Reading a nanobody interface with ModA

The starting design was a 122-residue nanobody (VHH) modelled against ModA, a molybdate-binding protein. It sat against the target mainly through its CDR2 and CDR3 loops. Nothing here was measured: every structure and outcome came from a prediction model.

Target sequence: MFRKHPVLALSLALAAAWGPSAHAGDLVVSAAASLTNAFKDVAQAYEKEHAGTKVILNFGASDVLLQQIVKGAPADVFASADQKAMDKAVEEKAVKPESRVDFAANQVVLIVPTDSKANITALKDLTRDDIKRIAYGNPASVPVGRYTQGALQAAGLWDAVQAKSVLAQNGRQSLDYVSGGEVDAGFVFATDAAIMPDKVKVAVRVPSQTPVTYPIAVTARDAAAQEAKRFVAYVMSPAGQEILSRYGFQKP

Starting nanobody: DVQLVESGGGLVQPGGSLRLSCAASGFTISDALHGWFRQAPGKEREFIGAIFSYQDYHWYAYSEKGRFTISRDNSKNTLYLQMNSLRPEDTAVYYCAAEVADIGDDSSEEYWGQGTLVTVSS

Predicted structure:
């Protein structure tokens, strides 16, 4: 019989004191799980331009990655999905604060099926009588739904859109409603929209009062500090930013 | 469902060797951070070493350097711990653990096996 053993502070169980055994030429990048596909491509492109460097990727929740680093797990670069985890990394002296930079952003977008003839170009168009069903994440439980509600309230459109609502349990369900043609439009993150470019298209980019930004920094570990700086610079370069844009990330 | 099942524990004499296995199901081990821990009676859980999910990068706790080796066989979805030059203080329950990332919501889940007992008699 196999069981999960949830011990106190279980997230720290995979972190440990780091021994002196590091491989020359390795660059260890600890990156938020949401960056997985983009950073695999960034790492591959980086390796093509930097012969002799192997980029080692470790993906996980930003808070878990930070706990690993604080406890001595090898990492040369930390890329977080939120500012709070990076703020803590600075506070814990796990990163070099002068190396911290925002490398990507995400935004709420209104999507429609690729074959839609509704010609939606602004949020106000959602009040039209021919727009009947609009999907979005339930604001009570879904983060993208809370951003959606806030933006529609700021635009004076919340009541009108809410009257047409089809509530989703997560951003992926909203995407599925639109891609399956079950609703006329839906709100998702731009990164979610990028998953199905053949099924949905972005009709409106929704302004946000609170930007969703992604910070990156070089860690306090000195084993590959110069290579870590070059990797961060590559992420910020036109080539790195082009890769990120293919996955729906925005410039910061 | 994700499952981790350790095997290969038992009684061994000081100076002996033992190989532990951790059979994984419900995920691909090359997609996860995967490692070994141990807990002696009355003591805190102790990290031994791990493999990163990509590029087979290993790291070990300093105290275990040179005696223990972690490897994996992707075709069997199994992680191994080779333990050499065993000492009475290596007596513990040995746990396999994995950190499996969820891309969609920037989360990860920790999974643990039930453990396998290793006893090194003095």
């Amino acid at each position: 019989m196999f069981r999960k053993h949830p011990v106190l502070a279980l997230s720290l169980a995979l972190a440990a004191a780091w021994g002196p055994s590091a491989h020359a030429g390795d660059l260890v990048v600890s990156a938020a799980a949401s960056l997985t596909n983009a950073f695999k491509d960034v790492a591959q492109a980086y390796e093509k331009e930097h012969a002799g460097t192997k980029v080692i990727l470790n993906f996980g929740a930003s808070d878990v990655l930070l706990q690993q680093i604080v406890k001595g797990a090898p990492a040369d670069v930390f890329a977080s999905a939120d500012q709070k985890a990076m703020d803590k990394a600075v506070e814990e002296k796990a990163v070099k604060p002068e190396s911290r930079v925002d490398f990507a952003a995400n935004q709420v977008v209104l999507i429609v099926p690729t074959d839609s003839k509704a010609n939606i170009t602004a949020l106000k168009d959602l009040t039209r009588d021919d727009i009947k069903r609009i999907a979005y994440g339930n604001p009570a439980s879904v983060p993208v739904g809370r951003y959606t509600q806030g933006a529609l309230q700021a635009a004076g459109l919340w009541d009108a859109v809410q009257a047409k609502s089809v509530l989703a349990q997560n951003g992926r369900q909203s995407l599925d409603y639109v891609s399956g043609g079950e609703v006329d439009a839906g709100f998702v993150f731009a990164t979610d929209a990028a998953i199905m470019p053949d099924k949905v298209k972005v009709a409106v980019r929704v302004p946000s009062q609170t930007p969703v930004t992604y910070p990156i920094a070089v860690t306090a570990r000195d084993a590959a500090a110069q290579e870590a700086k070059r990797f961060v610079a590559y992420v910020m370069s036109p080539a790195g930013q082009e890769i990120l844009s293919r996955y729906g990330f925005q410039k910061p | 469902d994700v499952q981790l099942v350790e095997s290969g524990g038992g009684l061994v004499q000081p100076g002996g060797s033992l190989r532990l296995s951790c059979a994984a199901s419900g995920f691909t081990i090359s997609d996860a951070l995967h490692g070994w821990f141990r807990q002696a009676p009355g003591k805190e859980r102790e990290f031994i070493g791990a493999i990163f999910s990509y590029q087979d990068y290993h790291w070990y706790a300093y105290s275990e350097k040179g005696r223990f080796t972690i490897s994996r066989d992707n075709s069997k979805n199994t992680l191994y711990l080779q333990m050499n030059s065993l000492r009475p203080e290596d007596t513990a329950v040995y746990y396999c653990a994995a950190e499996v990332a969820d891309i969609g919501d920037d989360s990860s889940e920790e999974y643990w096996g039930q453990g396998t007992l290793v006893t090194v008699s003095s």

Residues are numbered sequentially along each chain, without an antibody scheme. In CDR2, the binder's F52 and Y57 shared a hydrophobic patch formed by target V28, I56 and P74, while W59 rested on target W18, A73 and P74. Binder Y54 lay against target K40, L57 and F59, and Q55 hydrogen-bonded to the target backbone. From CDR3, E99, I103 and D106 met target V64, T36 and A81 respectively, and E109 formed a salt bridge with target K4. CDR1 placed L33 against target Q68. Each step below made one substitution in the working design, meaning the best variant so far, and was judged against it.

The first step, Y111N in CDR3, made predicted affinity fall sharply. The tyrosine had no consistent contact with the target, yet the asparagine variant could not be placed reliably. The contacts do not explain this, although the ring may have supported the loop's own shape. Tyrosine was kept.

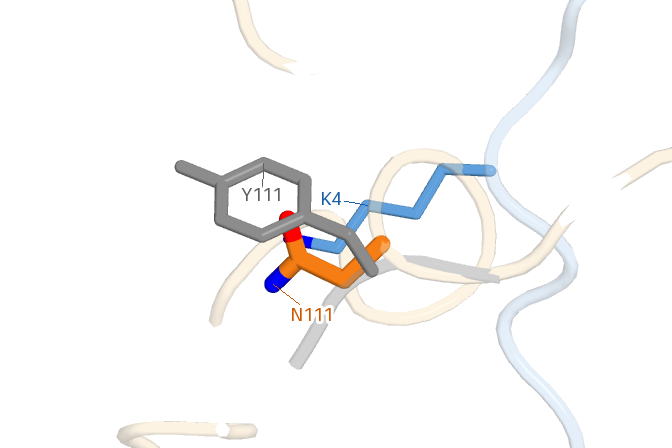
Y111N and target K4, with the old side chain in gray, the new one in orange and the target in blue. Here and below, any dashes link polar atoms that lie close in one sampled model; the description keeps to bonds found in a majority of the models.

S107G, also in CDR3, was predicted to be very damaging. Serine had only grazed target A33 and A61, but with glycine no dependable binding arrangement emerged. Glycine widens the range of shapes a backbone can adopt, so a loosened loop is one possible cause. The starting sequence remained the working design.

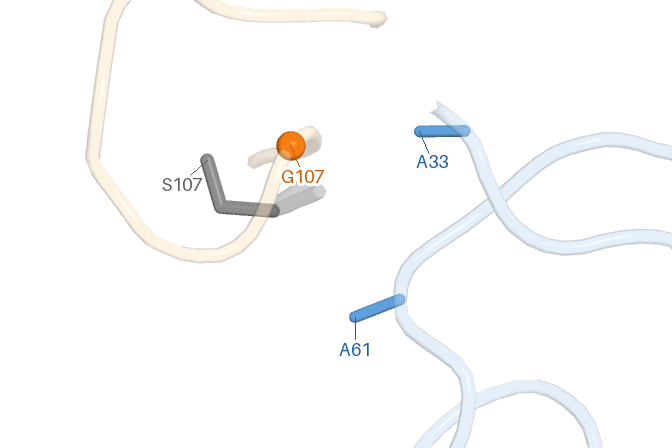
S107G beside target A33 and A61.

With Q55S in CDR2, predicted affinity rose. Glutamine had hydrogen-bonded to the backbone of target V55 and L57 and leaned on I56, whereas serine kept only the bond to L57. Elsewhere, binder S53 gained a backbone hydrogen bond to target N58, and binder A101 came against target A61. The shorter side chain may have let its surroundings settle closer to the target. Q55S was carried forward.

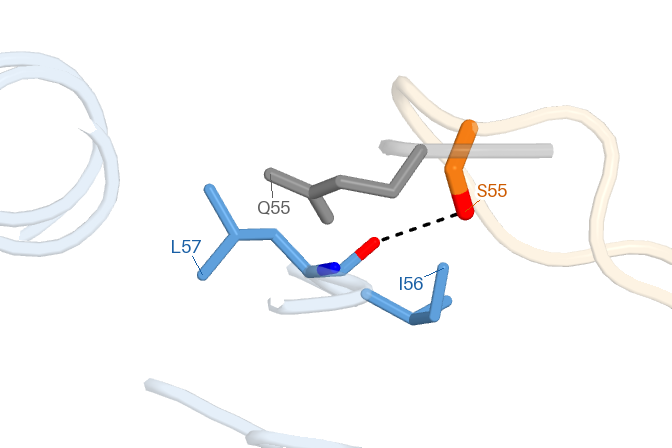
Q55S with target I56 and L57.

The nearby substitution S53G was far inferior by the score and was dropped. Serine had made hydrogen bonds with target N58 and the backbone of F59, both in a strand. With glycine, the binder's position became uncertain, perhaps because this part of CDR2 had become too flexible.

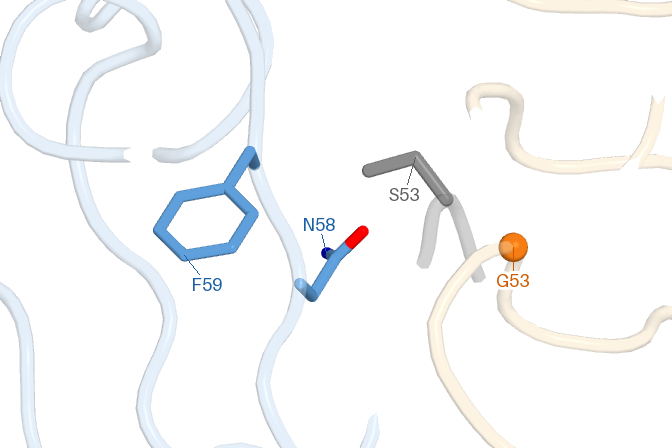
S53G next to target N58 and F59.

H58T in CDR2 was predicted to be tolerated, with no real gain. Histidine had just brushed target P20, and threonine made similarly faint contact with G19 and P20, as might be expected at the edge of an interface. Binder D106 also lost a hydrogen bond to the backbone of target A33 and came near the like charge of target D82, without evident net cost. The working design kept histidine.

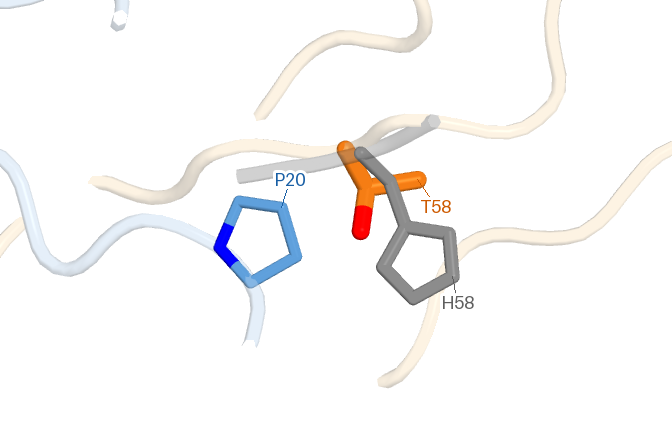
H58T and target P20.

Predicted affinity decreased greatly with Y54R in CDR2. The tyrosine had lain against target K40, L57 and F59, and the arginine variant had no convincing placement. A positive charge probably suited neither the lysine nor the two hydrophobic residues. The substitution was not retained.

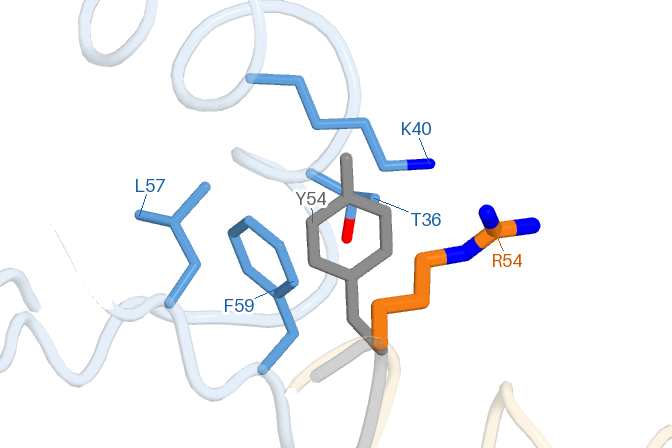
Y54R among target T36, K40, L57 and F59.

D106T in CDR3 brought a steep fall in predicted affinity. In the working design, aspartate hydrogen-bonded to the backbone of target A33 and S62 and to the S62 side chain, and it touched A61 and A81. With threonine, the complex was no longer predicted with confidence. A carboxylate can accept several hydrogen bonds at once, an arrangement that a single hydroxyl probably could not reproduce. Aspartate stayed.

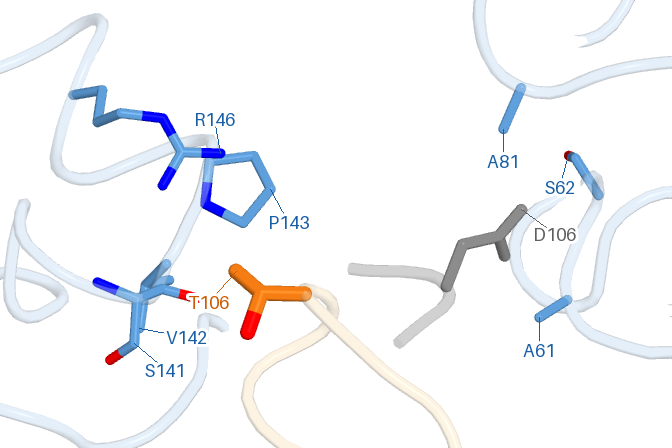
D106T with target residues including A61, S62, A81 and R146.

Y57G in CDR2 was inferior by the score. The ring had covered target P20, I56 and P74, while glycine scarcely reached S21 and I56. Binder A101 also lost its contacts with target G60 and A61. Removing a broad side chain from a largely nonpolar surface likely accounted for the decline, and tyrosine was retained.

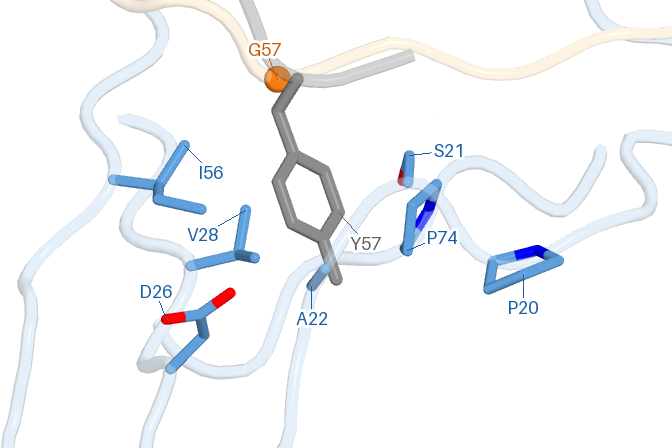
Y57G with target residues including P20, S21, I56 and P74.

Y54N, a return to an earlier CDR2 position, left predicted affinity essentially unchanged. Asparagine kept the contact with target F59 but gave up K40 and L57, and binder S55 lost its hydrogen bond to target L57. The ring therefore appeared dispensable, which suggests that arginine had suffered from its own charge or length. With no gain to carry forward, Y54 remained.

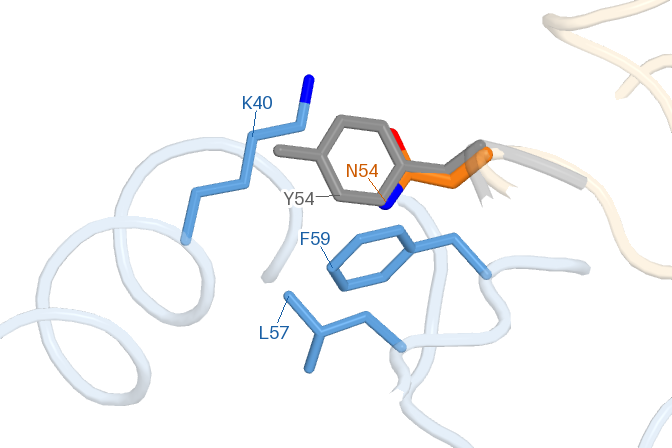
Y54N beside target K40, L57 and F59.

G35R in CDR1 was predicted to be severely damaging and was set aside. Glycine had made no regular contact with the target, and the variant found no well-defined position. Lost contacts offer no explanation here, but a large charged side chain may have crowded the nanobody's own structure.

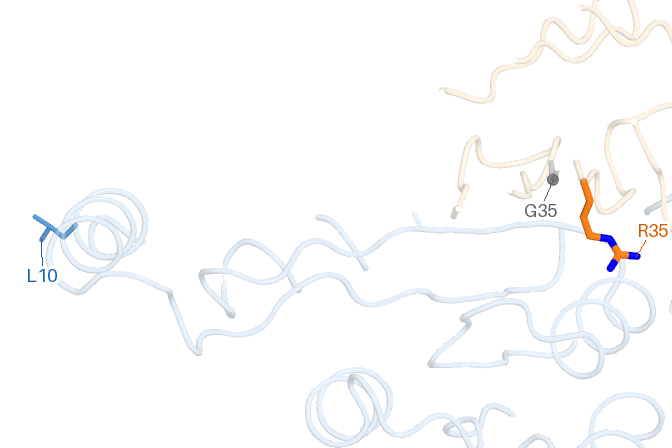
G35R and target L10.

Predicted affinity fell with W59I in CDR2. Tryptophan had rested on target A17, G72, A73 and P74, whereas isoleucine met L14, A17 and W18 as the binder shifted. Binder L33 picked up target L10 and L14, and binder F37 reached target A13. In exchange, binder F52 left target V28 and S53 lost its hydrogen bonds to target N58 and F59. The large indole may have helped hold CDR2 in place, and the new contacts apparently did not compensate. Tryptophan was kept.

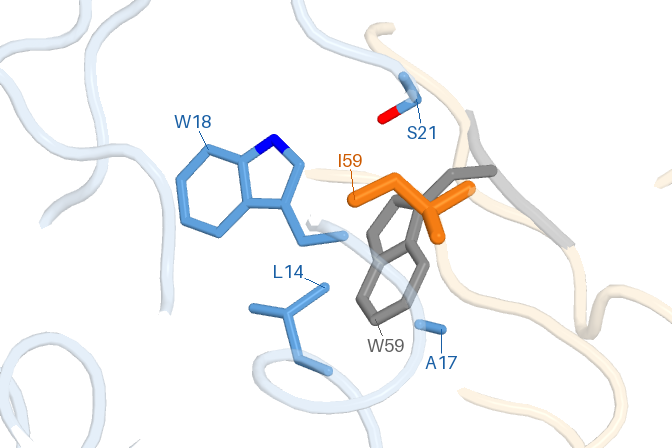
W59I with target L14, A17, W18 and S21.

S53P in CDR2 was predicted to be advantageous. Proline packed against target N58 in place of serine's hydrogen bonds to N58 and F59, and binder S108 gained a hydrogen bond to the backbone of target A61. Binder Y54 and S55 lost their links to target L57, as did binder A101 with target G60. Since glycine had fared much worse than serine and proline fared better, backbone restraint plausibly mattered more here than serine's hydrogen bonds. S53P joined Q55S in the working design.

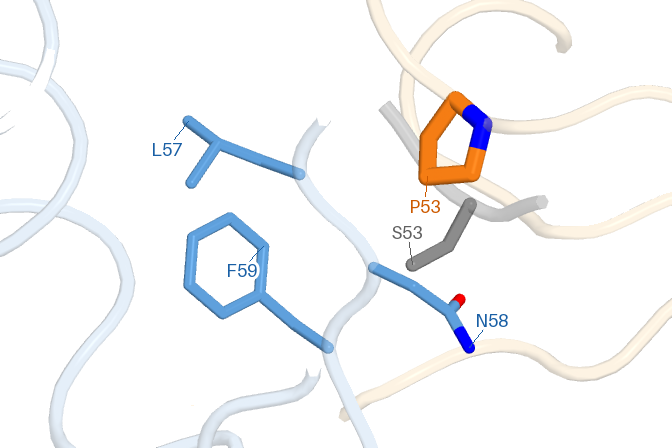
S53P alongside target L57, N58 and F59.

E99I in CDR3 was much inferior by the score. Glutamate had lain against target V64, so a hydrophobic replacement might have seemed suitable, yet the variant could not be positioned with any certainty. That contact alone does not explain the result. The loop may have depended on glutamate's charge or unbranched stem, and E99 stayed.

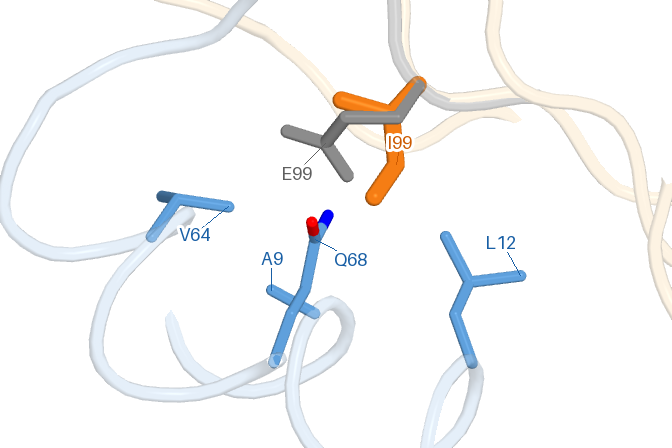
E99I with target A9, L12, V64 and Q68.

With I103P in CDR3, predicted affinity increased. Both isoleucine and proline sat against target T36, so the contacts showed no clear cause. Proline may have steadied the loop in a shape that already fitted this target helix. The substitution was carried forward.

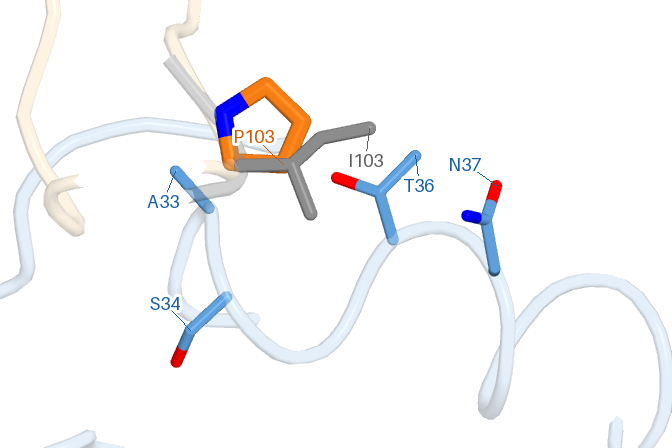
I103P near target A33, S34, T36 and N37.

The best design of the series combined S53P, Q55S and I103P. It was far superior to the start by the score, although its interface was predicted with only moderate confidence.

Final nanobody: DVQLVESGGGLVQPGGSLRLSCAASGFTISDALHGWFRQAPGKEREFIGAIFPYSDYHWYAYSEKGRFTISRDNSKNTLYLQMNSLRPEDTAVYYCAAEVADPGDDSSEEYWGQGTLVTVSS

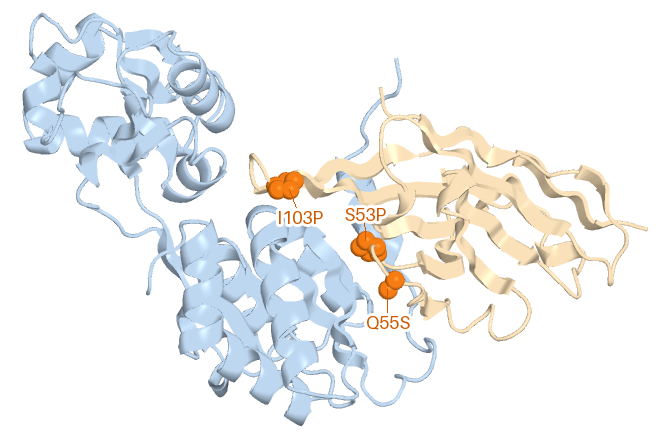
The whole final complex, with ModA in pale blue, the nanobody in pale orange and the side chains that differ from the start as orange spheres.

Taken together, the predictions favored a binder that laid aromatic CDR2 side chains over the nonpolar target surface around V28, I56 and P74. Binder F52, Y57 and W59 filled that role, and shrinking either of the last two lowered predicted affinity, while F52 was never varied. In CDR3, the predictions preferred glutamate at 99, against target V64, and aspartate at 106, which in the final model hydrogen-bonded to target A33 and S34. That model also placed binder E109, E110 and several framework residues against the target's N-terminal stretch, though no substitution tested them.

Around these contacts, the predictions favored proline at binder positions 53 and 103 and the small serine at 55, while asparagine at 54 and threonine at 58 were tolerated. They argued against glycine at 53, 57 or 107, arginine at 35 or 54, and asparagine in place of Y111. Binder G35, S107 and Y111 were best left alone in these models, even though they had little or no contact with ModA.